# Mutating a minibinder against chorismate pyruvate-lyase

The starting design was a 69-residue minibinder that laid two helices against chorismate pyruvate-lyase from Edwardsiella. Every structure and binding outcome described here was computed, not measured.

Target sequence: MAEYSAALANIDWRPLADATPPADYCSWLAEQGSMTRRLEQQCDRLQVTVLREGAVDPTQLSDDECRQLSPSVQYWLREVILLGDGIPWLFGRTLTPSSTLEGEGEALRRLGSTPLGRYLFSGVALERESLRVGCLGLLWARRSRLRVAGQPLLLTELFLADAPIYGR

Starting design: IELREMIRLFAASFFSRPSFDREAIIEDARRRLRRRGYSDATVEEAIEILAEQLEEIERQRRERERRRR

Predicted structure:
């Protein structure tokens, strides 16, 4: 299986207006609501596979990730694949300062197989501070800096080859 | 990003599929490469790499199925 995590560092992240994606991808890349809910509308069952999860230090983050998050000695990392009807659609990478998990963000540590979007849109205070997009070869991705109950979280979403964004 | 790595990343998600339509995947990749502005020569090189990778994925899948008894 490919190591998507390292490859994301090659993406040139730009505001949507500057990235000029194909017009038919734009509504997916610009989605302001739950990507989980949007994907669920395209399949009978959406599943989560957790690839890795745990504490990392700043040297394990890309330069962009470091710039987007508050300085911290430690971050919580979560990487998943979302599958629609068994088909891999999205690689998700979530980073937040570990201090977030000691307070209102503790639930993030305990998501398990629950899609992150289900938690984010469950009634917690959620603010999207920025949204940028970019390409990884033929694949499109987006990166959101979020504030969840006042705490920073960086969410990167890479749309895999069979994802609905590409017109299936 | 190197051409072979770009194609490897594109193809990687097919590894876990029970089956796929090779011709459709190749035509889709060709369209996407042209949309990105790659030259015809680069597109055909990328397609050759993709075809090799899809064949390898299918071969590894057949081997895994033979081992599951």
């Amino acid at each position: 299986m490919a190591e998507y995590s390292a490859a994301l560092a090659n993406i040139d992240w730009r505001p949507l207006a500057d990235a000029t994606p194909p017009a038919d991808y734009c509504s997916w890349l610009a989605e302001q609501g739950s990507m989980t809910r949007r994907l669920e509308q395209q399949c009978d069952r959406l599943q989560v596979t957790v690839l890795r999860e745990g504490a990392v230090d700043p040297t394990q983050l890309s330069d962009d990730e470091c710039r987007q998050l508050s300085p911290s000695v430690q971050y919580w990392l979560r990487e998943v694949i979302l599958l629609g009807d068994g088909i891999p659609w999205l690689f998700g990478r979530t980073l937040t300062p570990s201090s977030t998990l000691e307070g209102e963000g503790e639930a993030l540590r305990r998501l398990g197989s629950t899609p992150l979007g289900r938690y984010l849109f469950s009634g917690v205070a959620l603010e999207r501070e920025s949204l940028r997009v970019g390409c990884l070869g033929l694949l499109w991705a987006r990166r959101s800096r979020l504030r969840v109950a006042g705490q920073p979280l960086l969410l990167t979403e890479l749309f895999l080859a069979d994802a609905p964004i590409y017109g299936r | 990003i190197e051409l072979r790595e770009m194609i490897r990343l594109f193809a990687a998600s097919f590894f876990s599929r029970p089956s796929f339509d090779r011709e459709a995947i190749i035509e889709d990749a060709r369209r996407r490469l042209r949309r990105r502005g790659y030259s015809d020569a680069t597109v055909e090189e990328a397609i050759e790499i993709l075809a090799e990778q899809l064949e390898e994925i299918e071969r590894q899948r057949r081997e895994r199925e033979r081992r599951r008894r």

On the binder's first helix, Leu9 met target Tyr4, Phe10 lay against target Leu138 and Ala161, and Arg17, in the following loop, paired with target Asp162. The second helix presented Arg32, Leu33, Arg35 and Arg36. Each step mutated the working design, the best one found up to that point.

## Step 1: R32Q

Binder Arg32 touched target Leu138 and Tyr166 and hydrogen-bonded to the Ala161 backbone. The predicted grip of the R32Q variant loosened greatly. No reliable placement emerged, perhaps because glutamine was too short to reach that backbone.

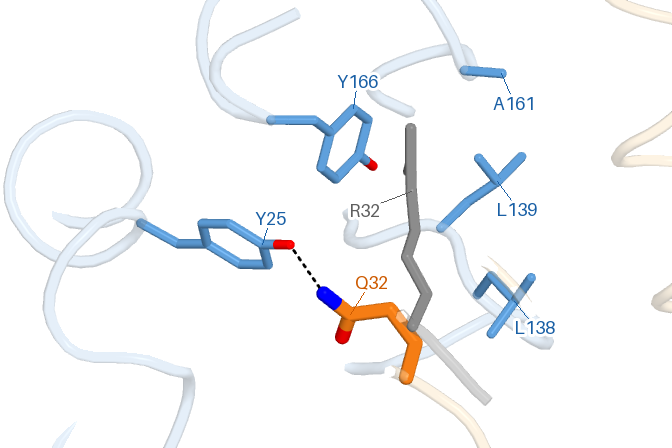
R32Q, with the old side chain gray, the new one orange, and target residues including Leu138, Ala161 and Tyr166 blue. Each close-up shows one of several predicted models, with close polar atoms joined by dashes; some don't hold up in repeat predictions, and the text doesn't count them.

## Step 2: F10I

F10I removed the ring lying against target Leu138 and Ala161. Compared with the working design, it produced far looser predicted binding. The binder had no dependable pose, suggesting that branched isoleucine could not replace a flat ring.

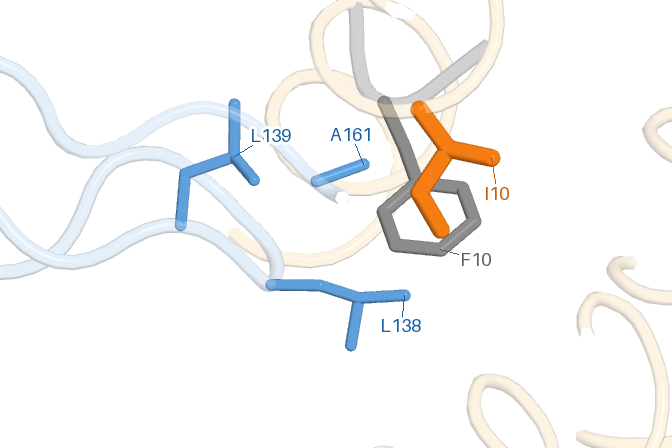
F10I, laid onto the earlier pose, near target Leu138 and Ala161.

## Step 3: R36F

Binder Arg36 touched target Cys135 and hydrogen-bonded to the Gly137 backbone. For R36F, computed binding was lower. The ring reached target Pro22, Leu138 and Trp140, but this packing apparently did not repay the lost hydrogen bond.

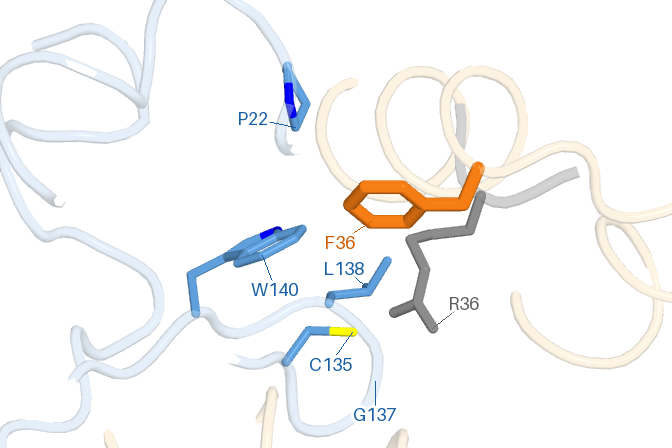
R36F near target Pro22, Gly137 and Trp140.

## Step 4: A12F and R17Y

Binder Ala12 grazed target Ala2 and Tyr4, while Arg17 touched target Ile87 and formed a salt bridge with Asp162. Bearing A12F and R17Y, the binder was predicted to bind much less strongly. Phe12 met target Met1 and Tyr4; Tyr17 met target Ile87 and Pro88 and hydrogen-bonded to Asp162. Losing the charge pair may have mattered, but neither mutation was tested alone.

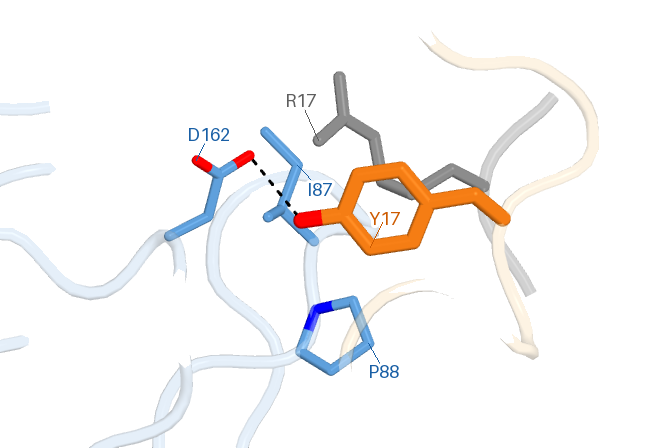
R17Y near target Ile87, Pro88 and Asp162.

## Step 5: F10W

F10W enlarged the ring facing target Leu138 and Ala161. The modelled grip loosened sharply, and the binder could not be placed with confidence. Together with step 2, this suggested a site closely fitted to phenylalanine.

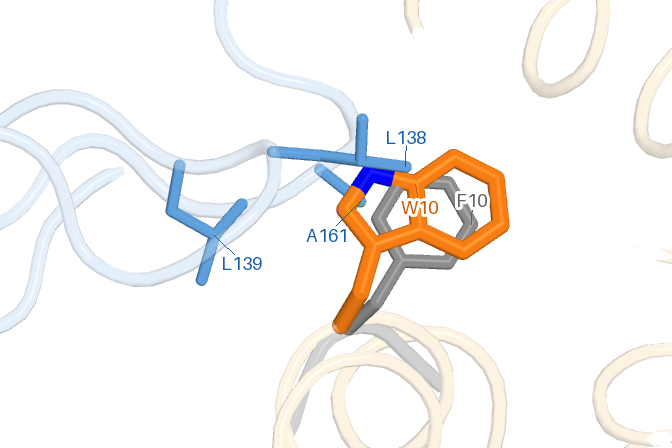
F10W near target Leu138 and Ala161.

## Step 6: S16Y and R36Q

S16Y replaced a serine that brushed target Pro88, and R36Q replaced the arginine contacting target Cys135 and Gly137. The pair produced tighter predicted binding and entered the working design. Tyr16 rested on target Met1. Gln36 kept the hydrogen bond to target Gly137, added one to Trp140, and lay against Pro22 and Trp140. An amide can both donate and accept hydrogen bonds, which probably suited this site, although this step could not apportion the gain.

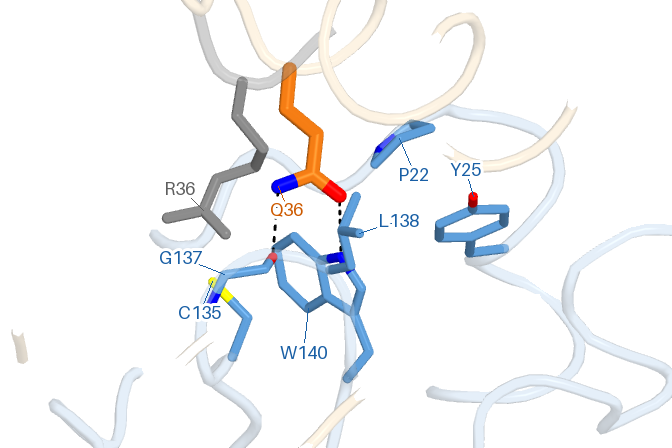
R36Q near target Pro22, Gly137 and Trp140.

## Step 7: L9K and Y16G

Binder Leu9 touched target Glu3, Tyr4 and Ala7, and Tyr16 touched target Met1. For L9K with Y16G, predicted binding was far lower, with no trustworthy pose. Lysine may have put charge into a nonpolar contact, and glycine may have weakened the helix; their effects were not separated.

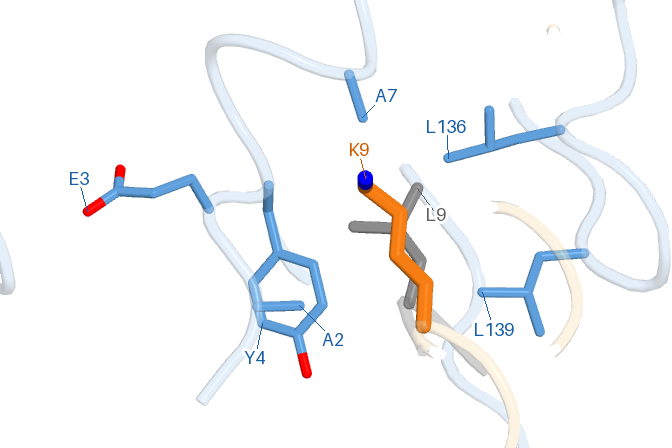
L9K near target Glu3, Tyr4 and Ala7.

## Step 8: Q36R

Binder Gln36 bridged target Gly137 and Trp140. With the Q36R reversion, the binder was expected to bind less strongly. Arginine kept the bond to target Gly137 and regained Cys135, but lost Pro22 and Trp140. Because binder Tyr16 remained, this comparison isolated a benefit of glutamine.

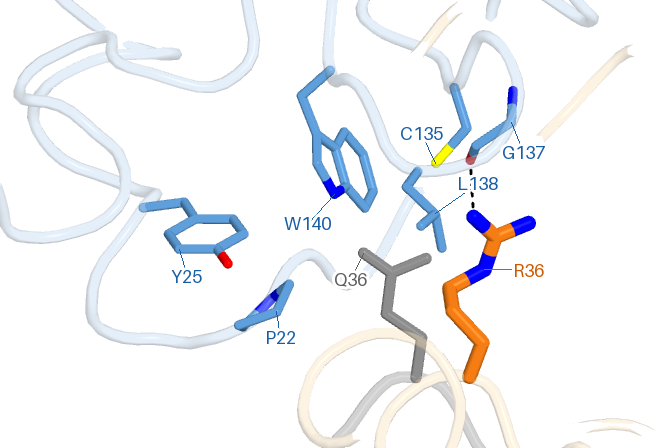
Q36R near target Cys135, Gly137 and Trp140.

## Step 9: I1M

Binder Ile1 only skimmed target Asn10 and Leu136. The predicted grip of the I1M variant neither tightened nor loosened appreciably, and isoleucine stayed. Methionine settled against target Asn10, a peripheral contact that seemed to add little.

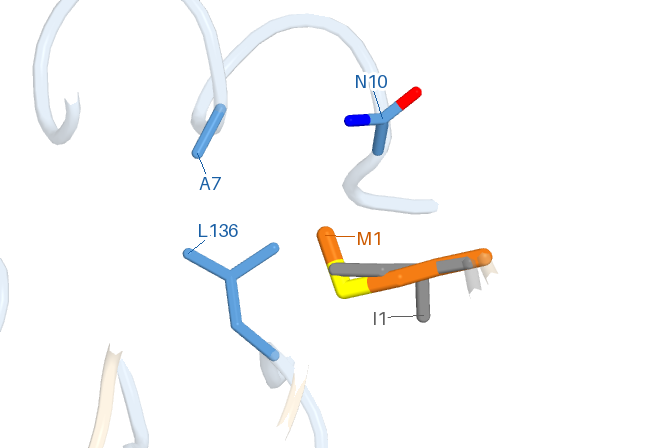
I1M near target Asn10 and Leu136.

## Step 10: R32M

In the working design, Arg32 hydrogen-bonded to the target's Ala161 backbone and leaned on Tyr166. R32M produced looser computed binding. Methionine touched target Leu138 and Tyr166 but could not supply the hydrogen bond, and binder Gln36 lost its bond to target Trp140. Packing probably replaced only part of arginine's role.

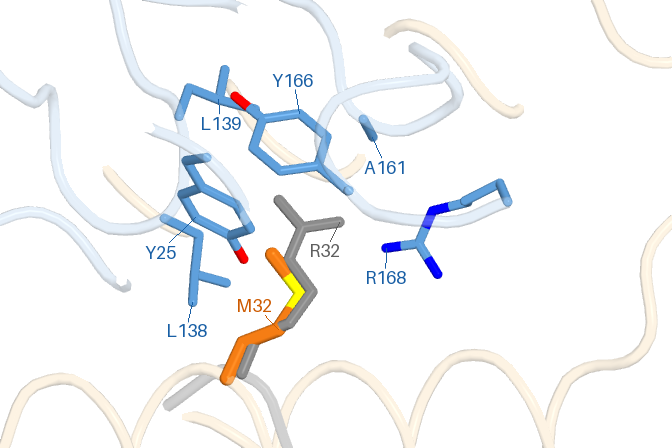
R32M near target Leu138, Ala161 and Tyr166.

## Step 11: Q36N

Q36N shortened the side chain contacting target Pro22, Gly137 and Trp140 by one methylene. Predicted binding was much lower. Asparagine retained only the backbone bond to target Gly137, implying that reach mattered as well as amide chemistry.

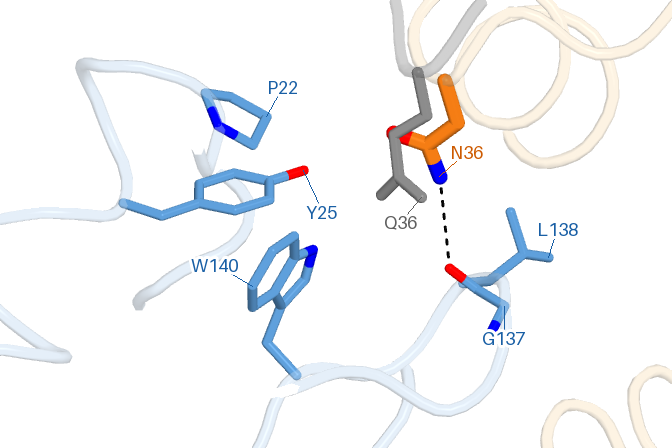
Q36N near target Pro22, Gly137 and Trp140.

## Step 12: R35E

Binder Arg35 formed a salt bridge with target Asp24. Bearing R35E, the binder was predicted to bind less strongly. Glutamate scarcely reached target Pro22, and binder Gln36 lost its bond to target Trp140. Repulsion from target Asp24 was a plausible cause.

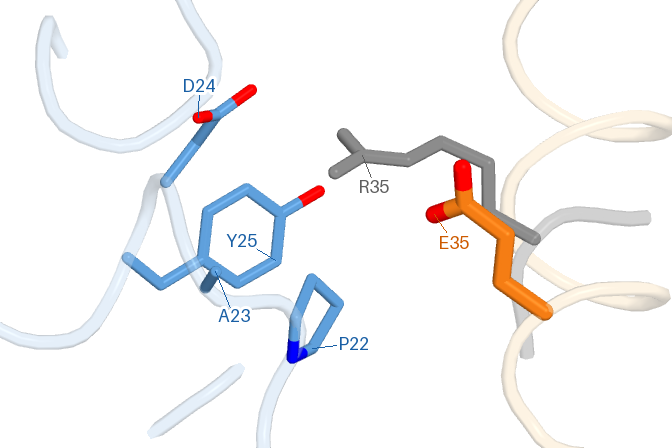
R35E near target Pro22 and Asp24.

## Step 13: R35I

R35I replaced the same partner of target Asp24 with a nonpolar residue. The modelled grip was about unchanged, and arginine stayed. Isoleucine rested on target Pro22, so packing could apparently stand in for the salt bridge.

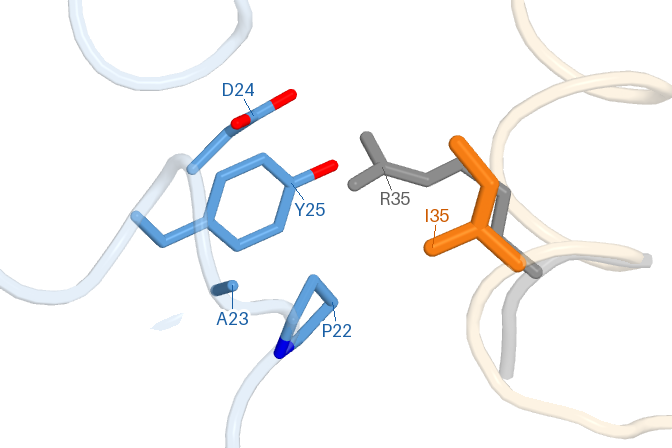
R35I near target Pro22 and Asp24.

## Step 14: R32V and L33W

Binder Arg32 engaged target Ala161 and Tyr166, while Leu33 touched target Leu138. R32V with L33W produced far looser predicted binding and left the placement uncertain. Valine's short reach, tryptophan's bulk, or both could have been responsible.

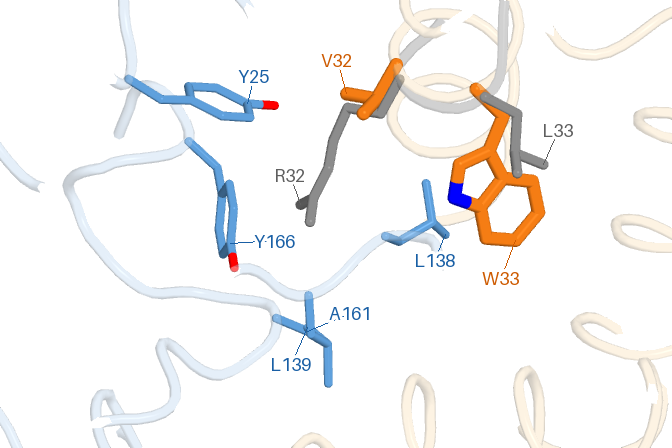
R32V and L33W, laid onto the earlier pose, near target Leu138, Ala161 and Tyr166.

## Step 15: R32F

R32F put a ring in place of the arginine bonded to the target's Ala161 backbone. Computed binding was lower. Like methionine, phenylalanine touched target Leu138 and Tyr166, and binder Gln36 now lost both hydrogen bonds. Arginine may therefore have helped position the second helix.

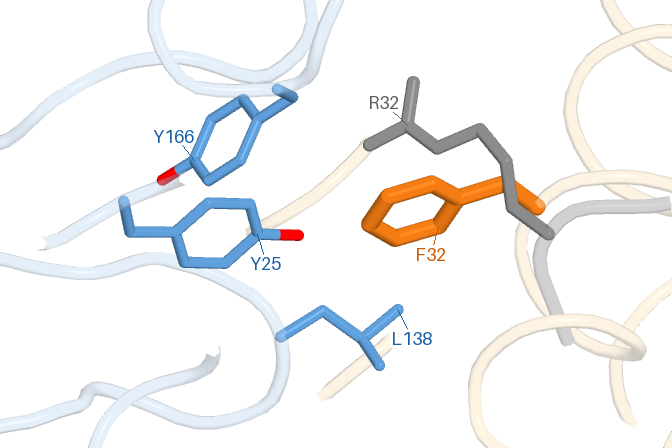
R32F, with the old binder laid onto the new pose, near target Leu138 and Tyr166.

## Step 16: P18L

Pro18, in the binder's loop, had no consistent target contact. With P18L, the binder was expected to bind less strongly. Leucine had none either, although binder Tyr16 and Arg17 gained contact with target Pro88. The contacts did not explain the decline.

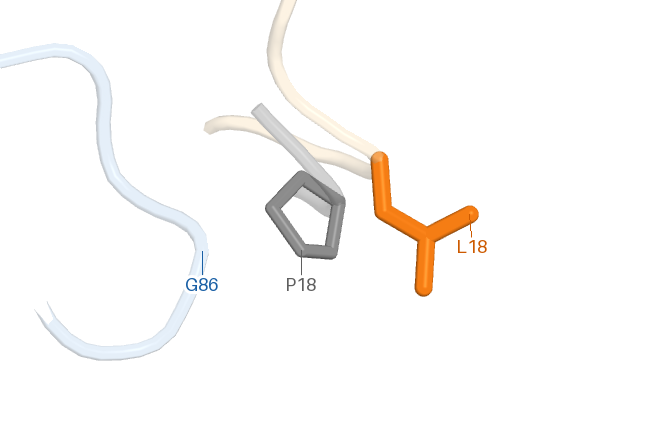
P18L near target Gly86.

## Step 17: R35E and Q36R

Binder Arg35 paired with target Asp24, and Gln36 bridged target Gly137 and Trp140. The predicted grip of the variant combining R35E and Q36R loosened greatly. Glu35 merely brushed target Tyr25, and Arg36 kept only the bond to target Gly137. Each mutation had been unfavorable alone, and their costs appeared to accumulate.

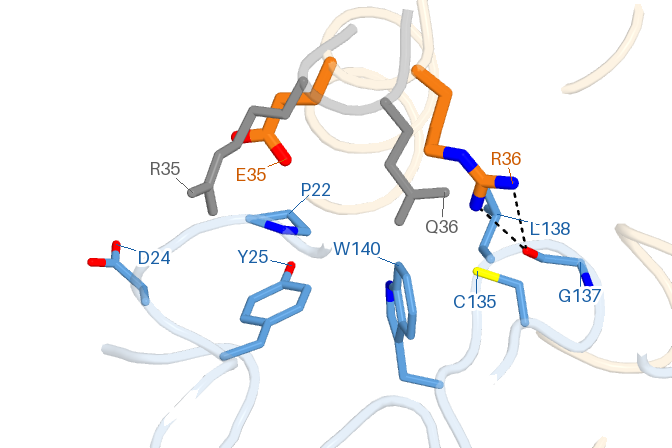
R35E and Q36R near target Asp24, Gly137 and Trp140.

## Step 18: F14A

Binder Phe14 lay against target Ala161 and Asp162. F14A produced tighter predicted binding and entered the working design. Alanine made no lasting target contact, but binder Ser13 gained a hydrogen bond to target Asp162. Binder Ile1 and Tyr16 settled on target Asn10 and Pro88, respectively, while Leu9 left target Ala7. Removing a bulky ring beside a charged residue may have let the helix seat better.

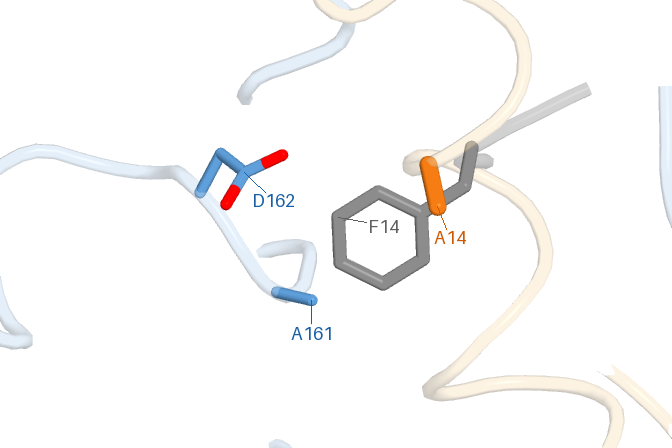
F14A near target Ala161 and Asp162.

## The resulting design

The best design carried F14A, S16Y and R36Q. It was predicted to bind far better than the starting design, with a confidently modelled interface.

Final design: IELREMIRLFAASAFYRPSFDREAIIEDARRRLRRQGYSDATVEEAIEILAEQLEEIERQRRERERRRR

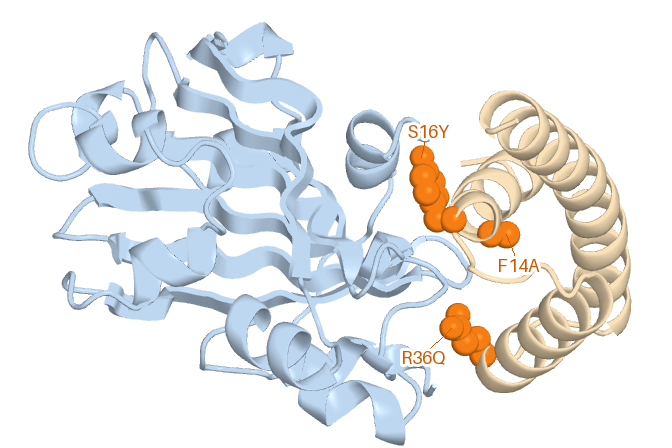
The final complex, with the target pale blue, the binder pale orange, and the side chains changed by F14A, S16Y and R36Q as orange spheres.

## What this target wants from a binder

The predictions favored three binder anchors: Phe10 fitted against target Leu138 and Ala161, Arg32 reaching the target backbone at those same residues, and Gln36 bridging target Gly137 and Trp140. They also favored alanine over phenylalanine at binder position 14. Leu9, Tyr16, Arg17 and Leu33 supplied further contacts, although none was mutated alone. Position 35 accepted arginine or isoleucine, and position 1 isoleucine or methionine.

The predictions argued against branched or larger side chains at binder position 10, replacing Arg32 or Pro18, and negative charge facing target Asp24. At position 36, they preferred an amide with glutamine's reach to a shorter amide, an arginine or an aromatic ring.